# Reading the interface between a minibinder and a bacterial PH domain protein

The target is a bacterial PH domain-containing protein: MGTMSTKIKEWISLVREKVKNGGVSESDLDQLEQMLQVKYRRQRLLYLQATTPSIRSSVIGMAQHEPVNGSITQIEPNTDDWKYQTVHDAIVDGWQAIFFPDQRTNFDDQEIDILGYEFILQKMEIYDE

The starting design is a helical minibinder of 94 residues: STEKMEKLIEILERILKEVEDRNPEFARIIRKHLRKIKEFVEEGNFKEAIENVKKILEYIQNNNIKNITEQEIIHIAKVLNVLLVMLEREKRAQ

Backbone model:
């Protein structure tokens, strides 16, 4: 919803009515040209598990999602190749934390104590359509 | 740490039970590797246990897994990452 195709279709509908009533203006054409130049930001996601709720504790799990068609979650099997040793390291590298572990919610899932504490981070980047 | 590794395997088996009706092939493949991981851990062969964890991760990375949500895949990966970290620590201690 809200795709470039939808916006162009709406523009066509409006301009089609104008053809009946006095023609298309330079402003109408400028609007279409501006729509064609719009670039979209997409959300990259980074899932980190850490040993404590501290952003400085050791990372024990890492997975990354790229916002492109057909992408799969990226999981590095060699832990020596993980980019970040702490959540703090990811924040320094420009990731923005959007989910922090809540200490009270750990009581609702006892298995999370074994799996560590979940952080979710984002990086907004420009992607071509 | 052996007790924690067994808990991690139990978590994986429970997840597989929840998804097996939707994708029996996925559940079958993961269980095959889990059985090997259990056997190798009992033998103290952490090198081979690590290789089987990596094979599960590679399977997930290299295949279009149908009828299983991305959140379920991420949950499995989280458990596998923790298991992998623990196995590598055990291997280093040998």

The site has several parts. Binder helix 3 lies along a target loop running from T73 to N78. Helix 4 crosses the target's strands, near its Y47, Q49 and I60 to M62, while helix 1 meets the target's helical residues E111, I114 and L115. Below, target residues are always marked as such, and all others belong to the binder.

All structures and binding effects here come from computation, not from laboratory measurement. Each variant is compared with the baseline, the best design up to that point.

## Helices 3 and 4 along the target loop

A77Q + V79T is predicted to weaken binding. In the starting design, A77 rests against target I75 and V79 against target L115. The variant cannot be placed on the target reliably, so its contacts are unknown. Both changes put polar groups against hydrocarbon, a plausible cost, though their effects cannot be separated.

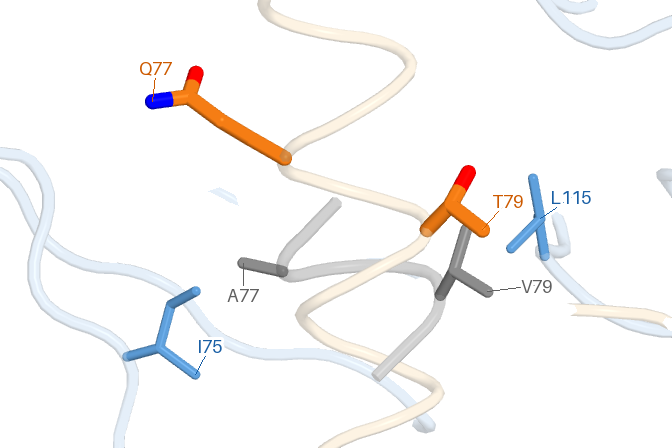
V79T and A77Q beside target I75 and L115, with old side chains in gray, new ones in orange and target residues in blue. Each close-up shows one of several predicted models, with close polar atoms joined by dashes; the description keeps to bonds found in a majority of the models.

With L57F + R89K, predicted affinity falls. L57 sits against target I75 and P77, while R89 only grazes target I60. Again no trustworthy bound structure emerges. A rigid ring may fit poorly where leucine sat, but R89K could also contribute.

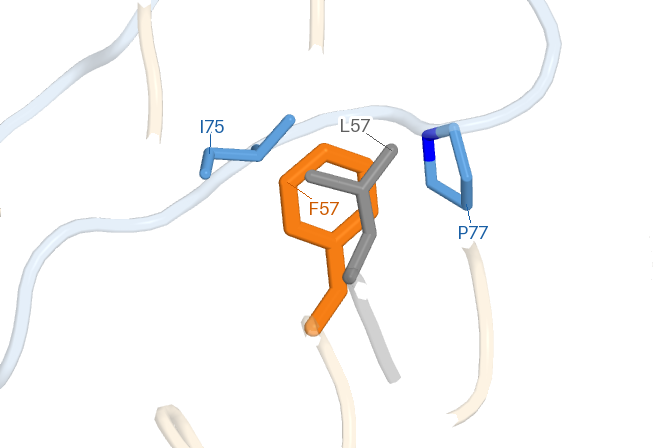
L57F with target I75 and P77.

E58W + Q61K is expected to be a much stronger binder. E58 had no lasting contact with the target, whereas W58 lies against target P77, a favorable kind of pairing between aromatic and proline rings. K61 keeps glutamine's hydrogen bond to the backbone of target I75, gives up the one to target T73, and touches target I75 and P77.

Nearby, I60 gains contact with target I75 and N64 with target I72, and Q71 forms a hydrogen bond to target Y47. K54 slips off target P77 and A77 off target I75. The pair seems to seat the binder better along the loop, and it becomes the baseline.

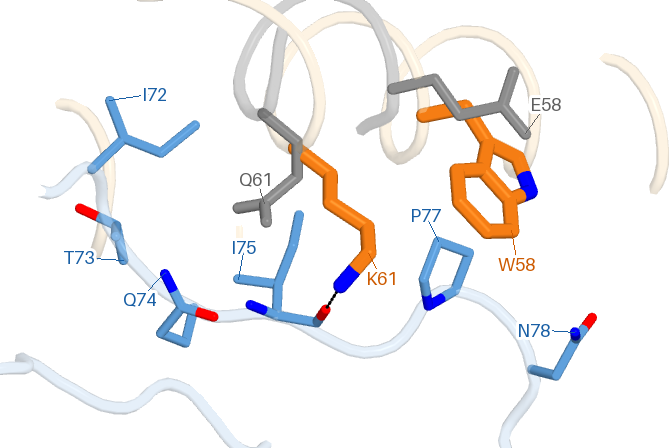
Q61K and E58W with the target loop, including I72, I75 and P77.

Predicted affinity falls sharply with K61Q + N64Q. The restored glutamine at 61 still bonds to the backbone of target I75 but misses target P77, and Q64 loses target I72. The contacts recently gained by I60 and Q71 disappear too. Evidently W58 and that backbone bond are not enough to hold the new arrangement.

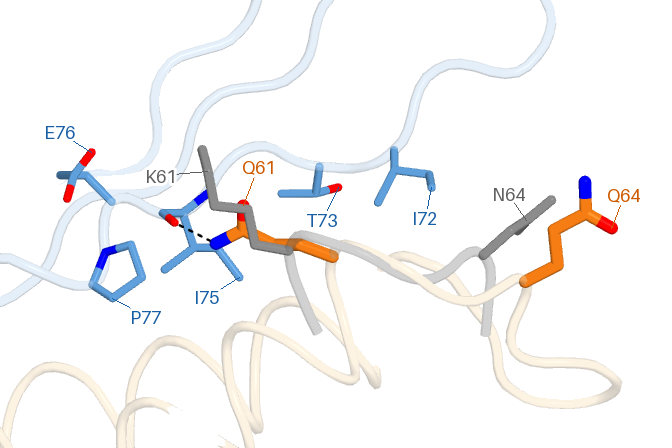
K61Q and N64Q near target I72, I75 and P77.

L57W + K61I is predicted to bind far worse. Both original residues touch target I75 and P77, and without them the complex is too uncertain to read. Tryptophan may be too bulky at 57, and an isoleucine side chain cannot supply lysine's hydrogen bond. Either could be responsible.

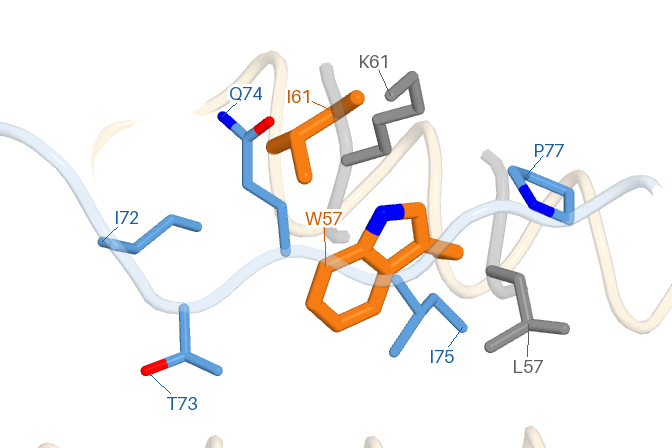
L57W and K61I beside the target loop from I72 to P77.

## Charged side chains across the interface

K7E + I60V is predicted to impair binding. E7 touches target I114 just as K7 did, but the shorter V60 only brushes target I72 and I75, where isoleucine made firm contact with the latter. Q71 also loses its bond to target Y47. Lost hydrophobic contact is a reasonable explanation, although a negative charge in the neighborhood of target E111 may matter too.

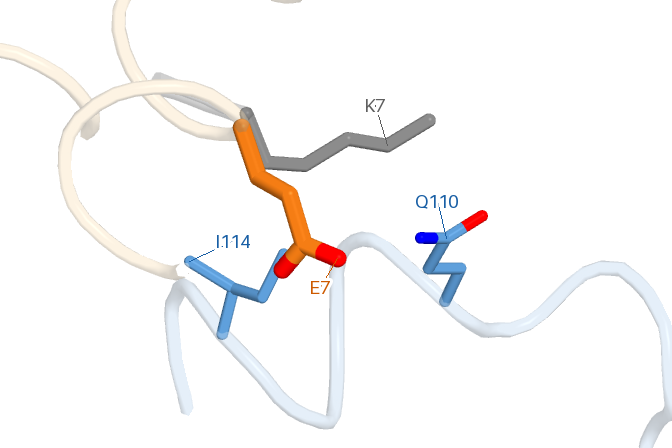
K7E with target Q110 and I114.

K78E alone is expected to give a weaker binder. K78 touches target Q49 and forms a salt bridge with target E118. Glutamate keeps the first contact but replaces the bridge with two negative charges close together. That repulsion probably outweighs the gains on helix 1, where K7 pairs with target E111 and L8 reaches target L115.

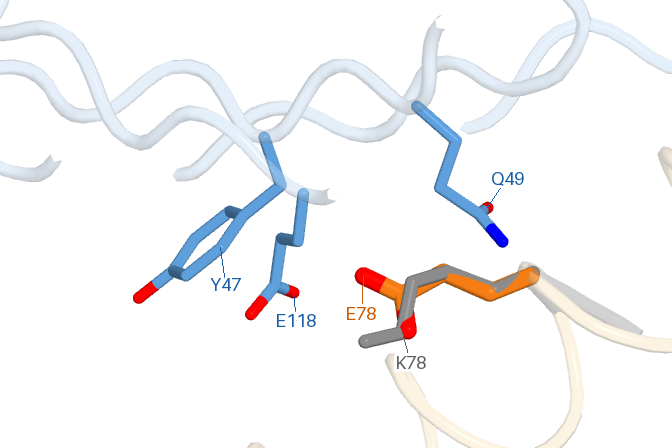
K78E with target Y47, Q49 and E118.

For K7L + K61L, predicted affinity drops steeply. L7 keeps target I114 and adds target Q110. L61, however, touches only target Q74, giving up target P77 and both the contact and the backbone bond with target I75. I60, N64 and Q71 lose their partners as well. The losses cluster around position 61, making it the likelier culprit.

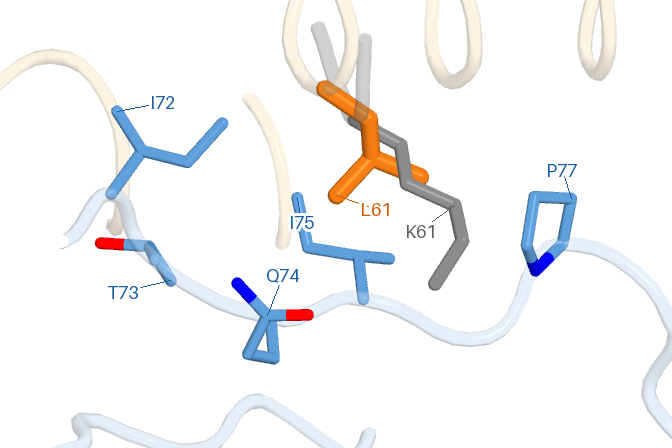
K61L beside target Q74, I75 and P77.

## The binder loop and the face of helix 4

N63D is predicted to weaken binding greatly. N63, in the loop after helix 3, hardly meets target I72, and aspartate makes fuller contact with it. But L57 loses target I75, N64 loses target I72, and Q71 loses target Y47. A charge against a hydrophobic side chain may be costly enough to shift the surrounding interface.

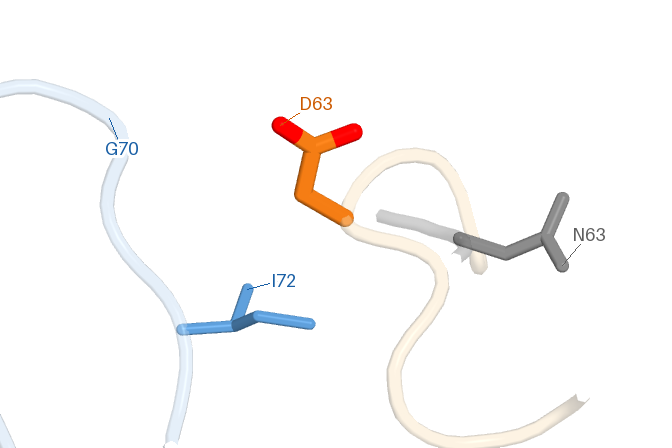
N63D with target G70 and I72.

The I73T variant is also predicted to bind much worse. I73 only skims target T73, and threonine makes no steady contact at all. K61 comes off target P77, and N64 and Q71 lose their partners, despite new contacts from I74 and A77. So faint an original contact hardly explains the result; perhaps I73 helps hold the binder's own helices in position.

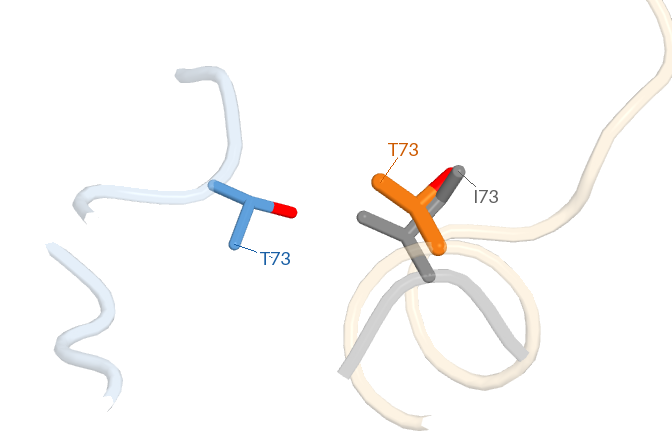
The binder's I73T change next to target T73.

W58V + N81W is expected to be a far weaker binder. V58 still touches target P77. N81 had nestled against target G61 and W82 while hydrogen bonding to the backbone of target M62. Tryptophan loses that bond and spreads over target Q49, I60 to A63, and I75.

K61 leaves target I75 for a salt bridge with target E76, and K54 loses its bond to target N78. The large ring may be pushing the loop contacts out of place, though the smaller side chain at 58 could share the blame. A wider footprint need not be a better fit.

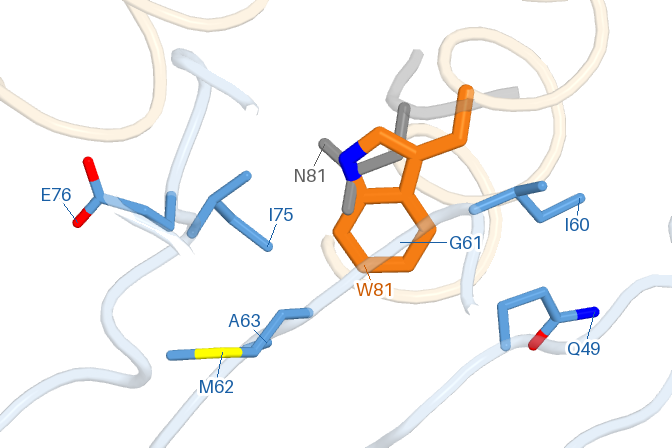
N81W among target Q49, I60 to A63, I75 and E76.

With N64R + A77V, predicted affinity rises. Arginine keeps asparagine's contact with target I72 and extends to target G70, hydrogen bonding to its backbone. Valine rests firmly against target I75, which alanine scarcely reached in the baseline. Longer reach and a little more hydrophobic bulk both plausibly help, even though Q71 loses its bond to target Y47. Both changes are carried forward.

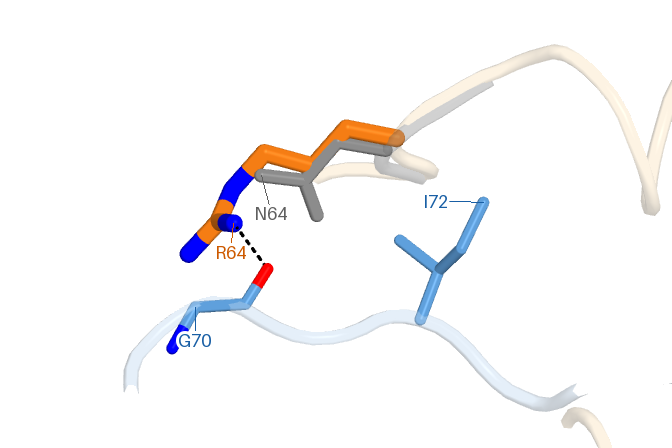
N64R with target G70 and I72.

K78L is predicted to improve binding. Leucine gives up the salt bridge with target E118, keeps target Q49 and adds target G61 and M62. Helix 4 also engages more broadly: I74 gains target A63 and T73, and V82 forms a backbone hydrogen bond with target I60. Taken with K78E, this suggests that the position dislikes negative charge but gains more from a close nonpolar fit than from a salt bridge. L78 joins the baseline.

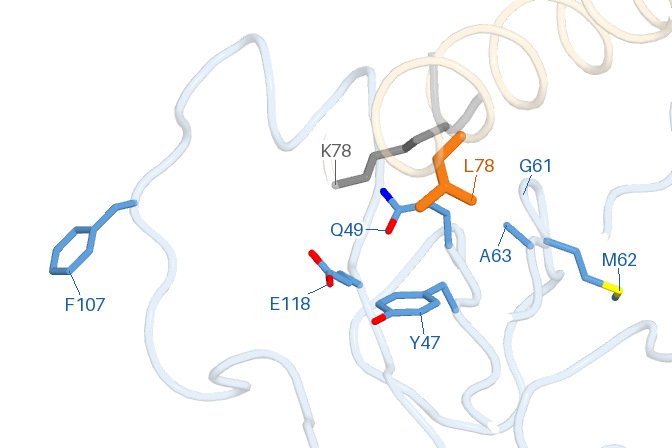
K78L with target residues including Q49, G61, M62 and E118.

## Contacts from helices 1 and 3

I11P leaves predicted affinity essentially unchanged. I11 touches target E111 and L115, and proline keeps only the latter. Proline usually disrupts a helix, so the tolerance may mean that this part of helix 1 contributes little. The baseline keeps isoleucine.

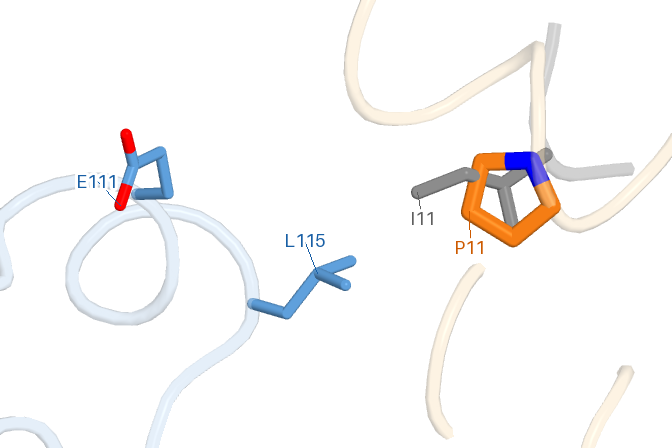
I11P with target E111 and L115.

K61F is predicted to impair binding severely. Like leucine before it, phenylalanine touches only target Q74, losing target I75, its backbone bond and target P77. R64 also loses contact with target G70, and I74 with target A63. This single change isolates position 61, where lysine seems to succeed by combining a slender hydrocarbon stem with a hydrogen-bonding tip.

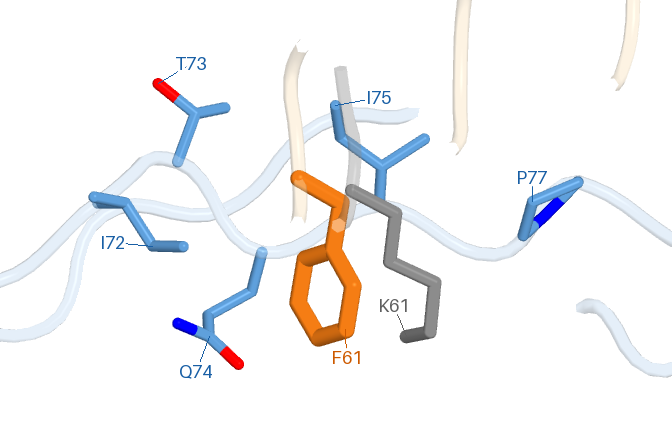
K61F beside target Q74, I75 and P77.

Predicted affinity falls a long way with L57I + I73A. I57 keeps target P77 but misses target I75, which A73 only grazes. I60 loses target I75 too, K54 loses its bond to target N78, and L8 leaves target L115. Isoleucine's earlier branch point may spoil the fit at 57, but I73T has already shown that altering 73 can be costly by itself.

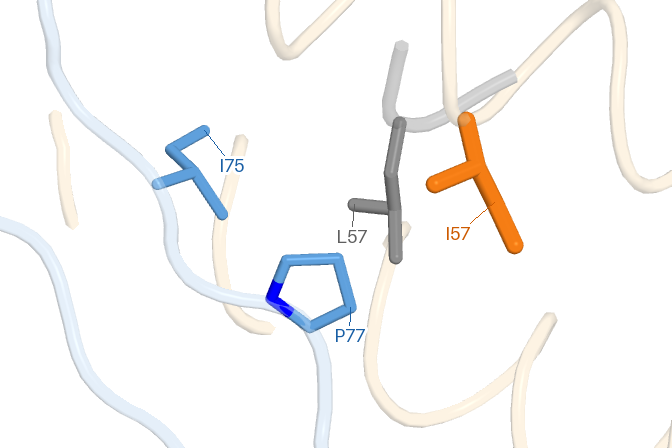
L57I with target I75 and P77.

## The whole interface

The best design carries E58W + Q61K + N64R + A77V + K78L. It is predicted to bind far better than the starting design, and its interface is modelled with confidence.

Its sequence is: STEKMEKLIEILERILKEVEDRNPEFARIIRKHLRKIKEFVEEGNFKEAIENVKKILWYIKNNRIKNITEQEIIHIVLVLNVLLVMLEREKRAQ

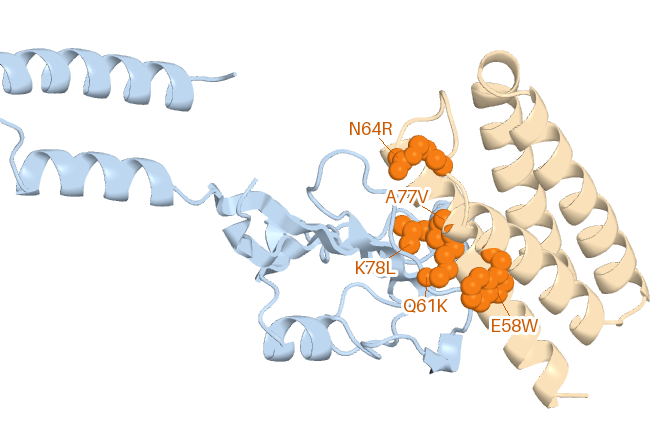
The final complex, with the target in pale blue, the binder in pale orange and side chains that differ from the start as orange spheres.

The predictions favor a binder that wraps the target loop around I75 and P77 in nonpolar surface, here supplied by L57, W58, I60 and V77, and anchors it with hydrogen bonds to the loop's backbone. Lysine at 61 has the clearest support, bonding to target I75 while also reaching target P77. Arginine at 64 extends the hold to target G70 and I72, though it was tested only together with V77, just as W58 arrived together with K61.

Over the target's strands, the predictions favor leucine at 78 and keeping the compact N81 with its bond to target M62. Isoleucine at 73 and uncharged asparagine at 63 are worth preserving despite their faint contacts. Helix 1 covers target I114 and L115 and offers positive charges to target E111, although position 11 appears forgiving.

The changes the predictions most clearly disfavor are a nonpolar replacement at 61, an acid at 63 or 78, and threonine at 73. On evidence from paired changes only, they also argue against replacing L57, shortening I60, adding bulk at 81, and placing polar side chains at 77 and 79.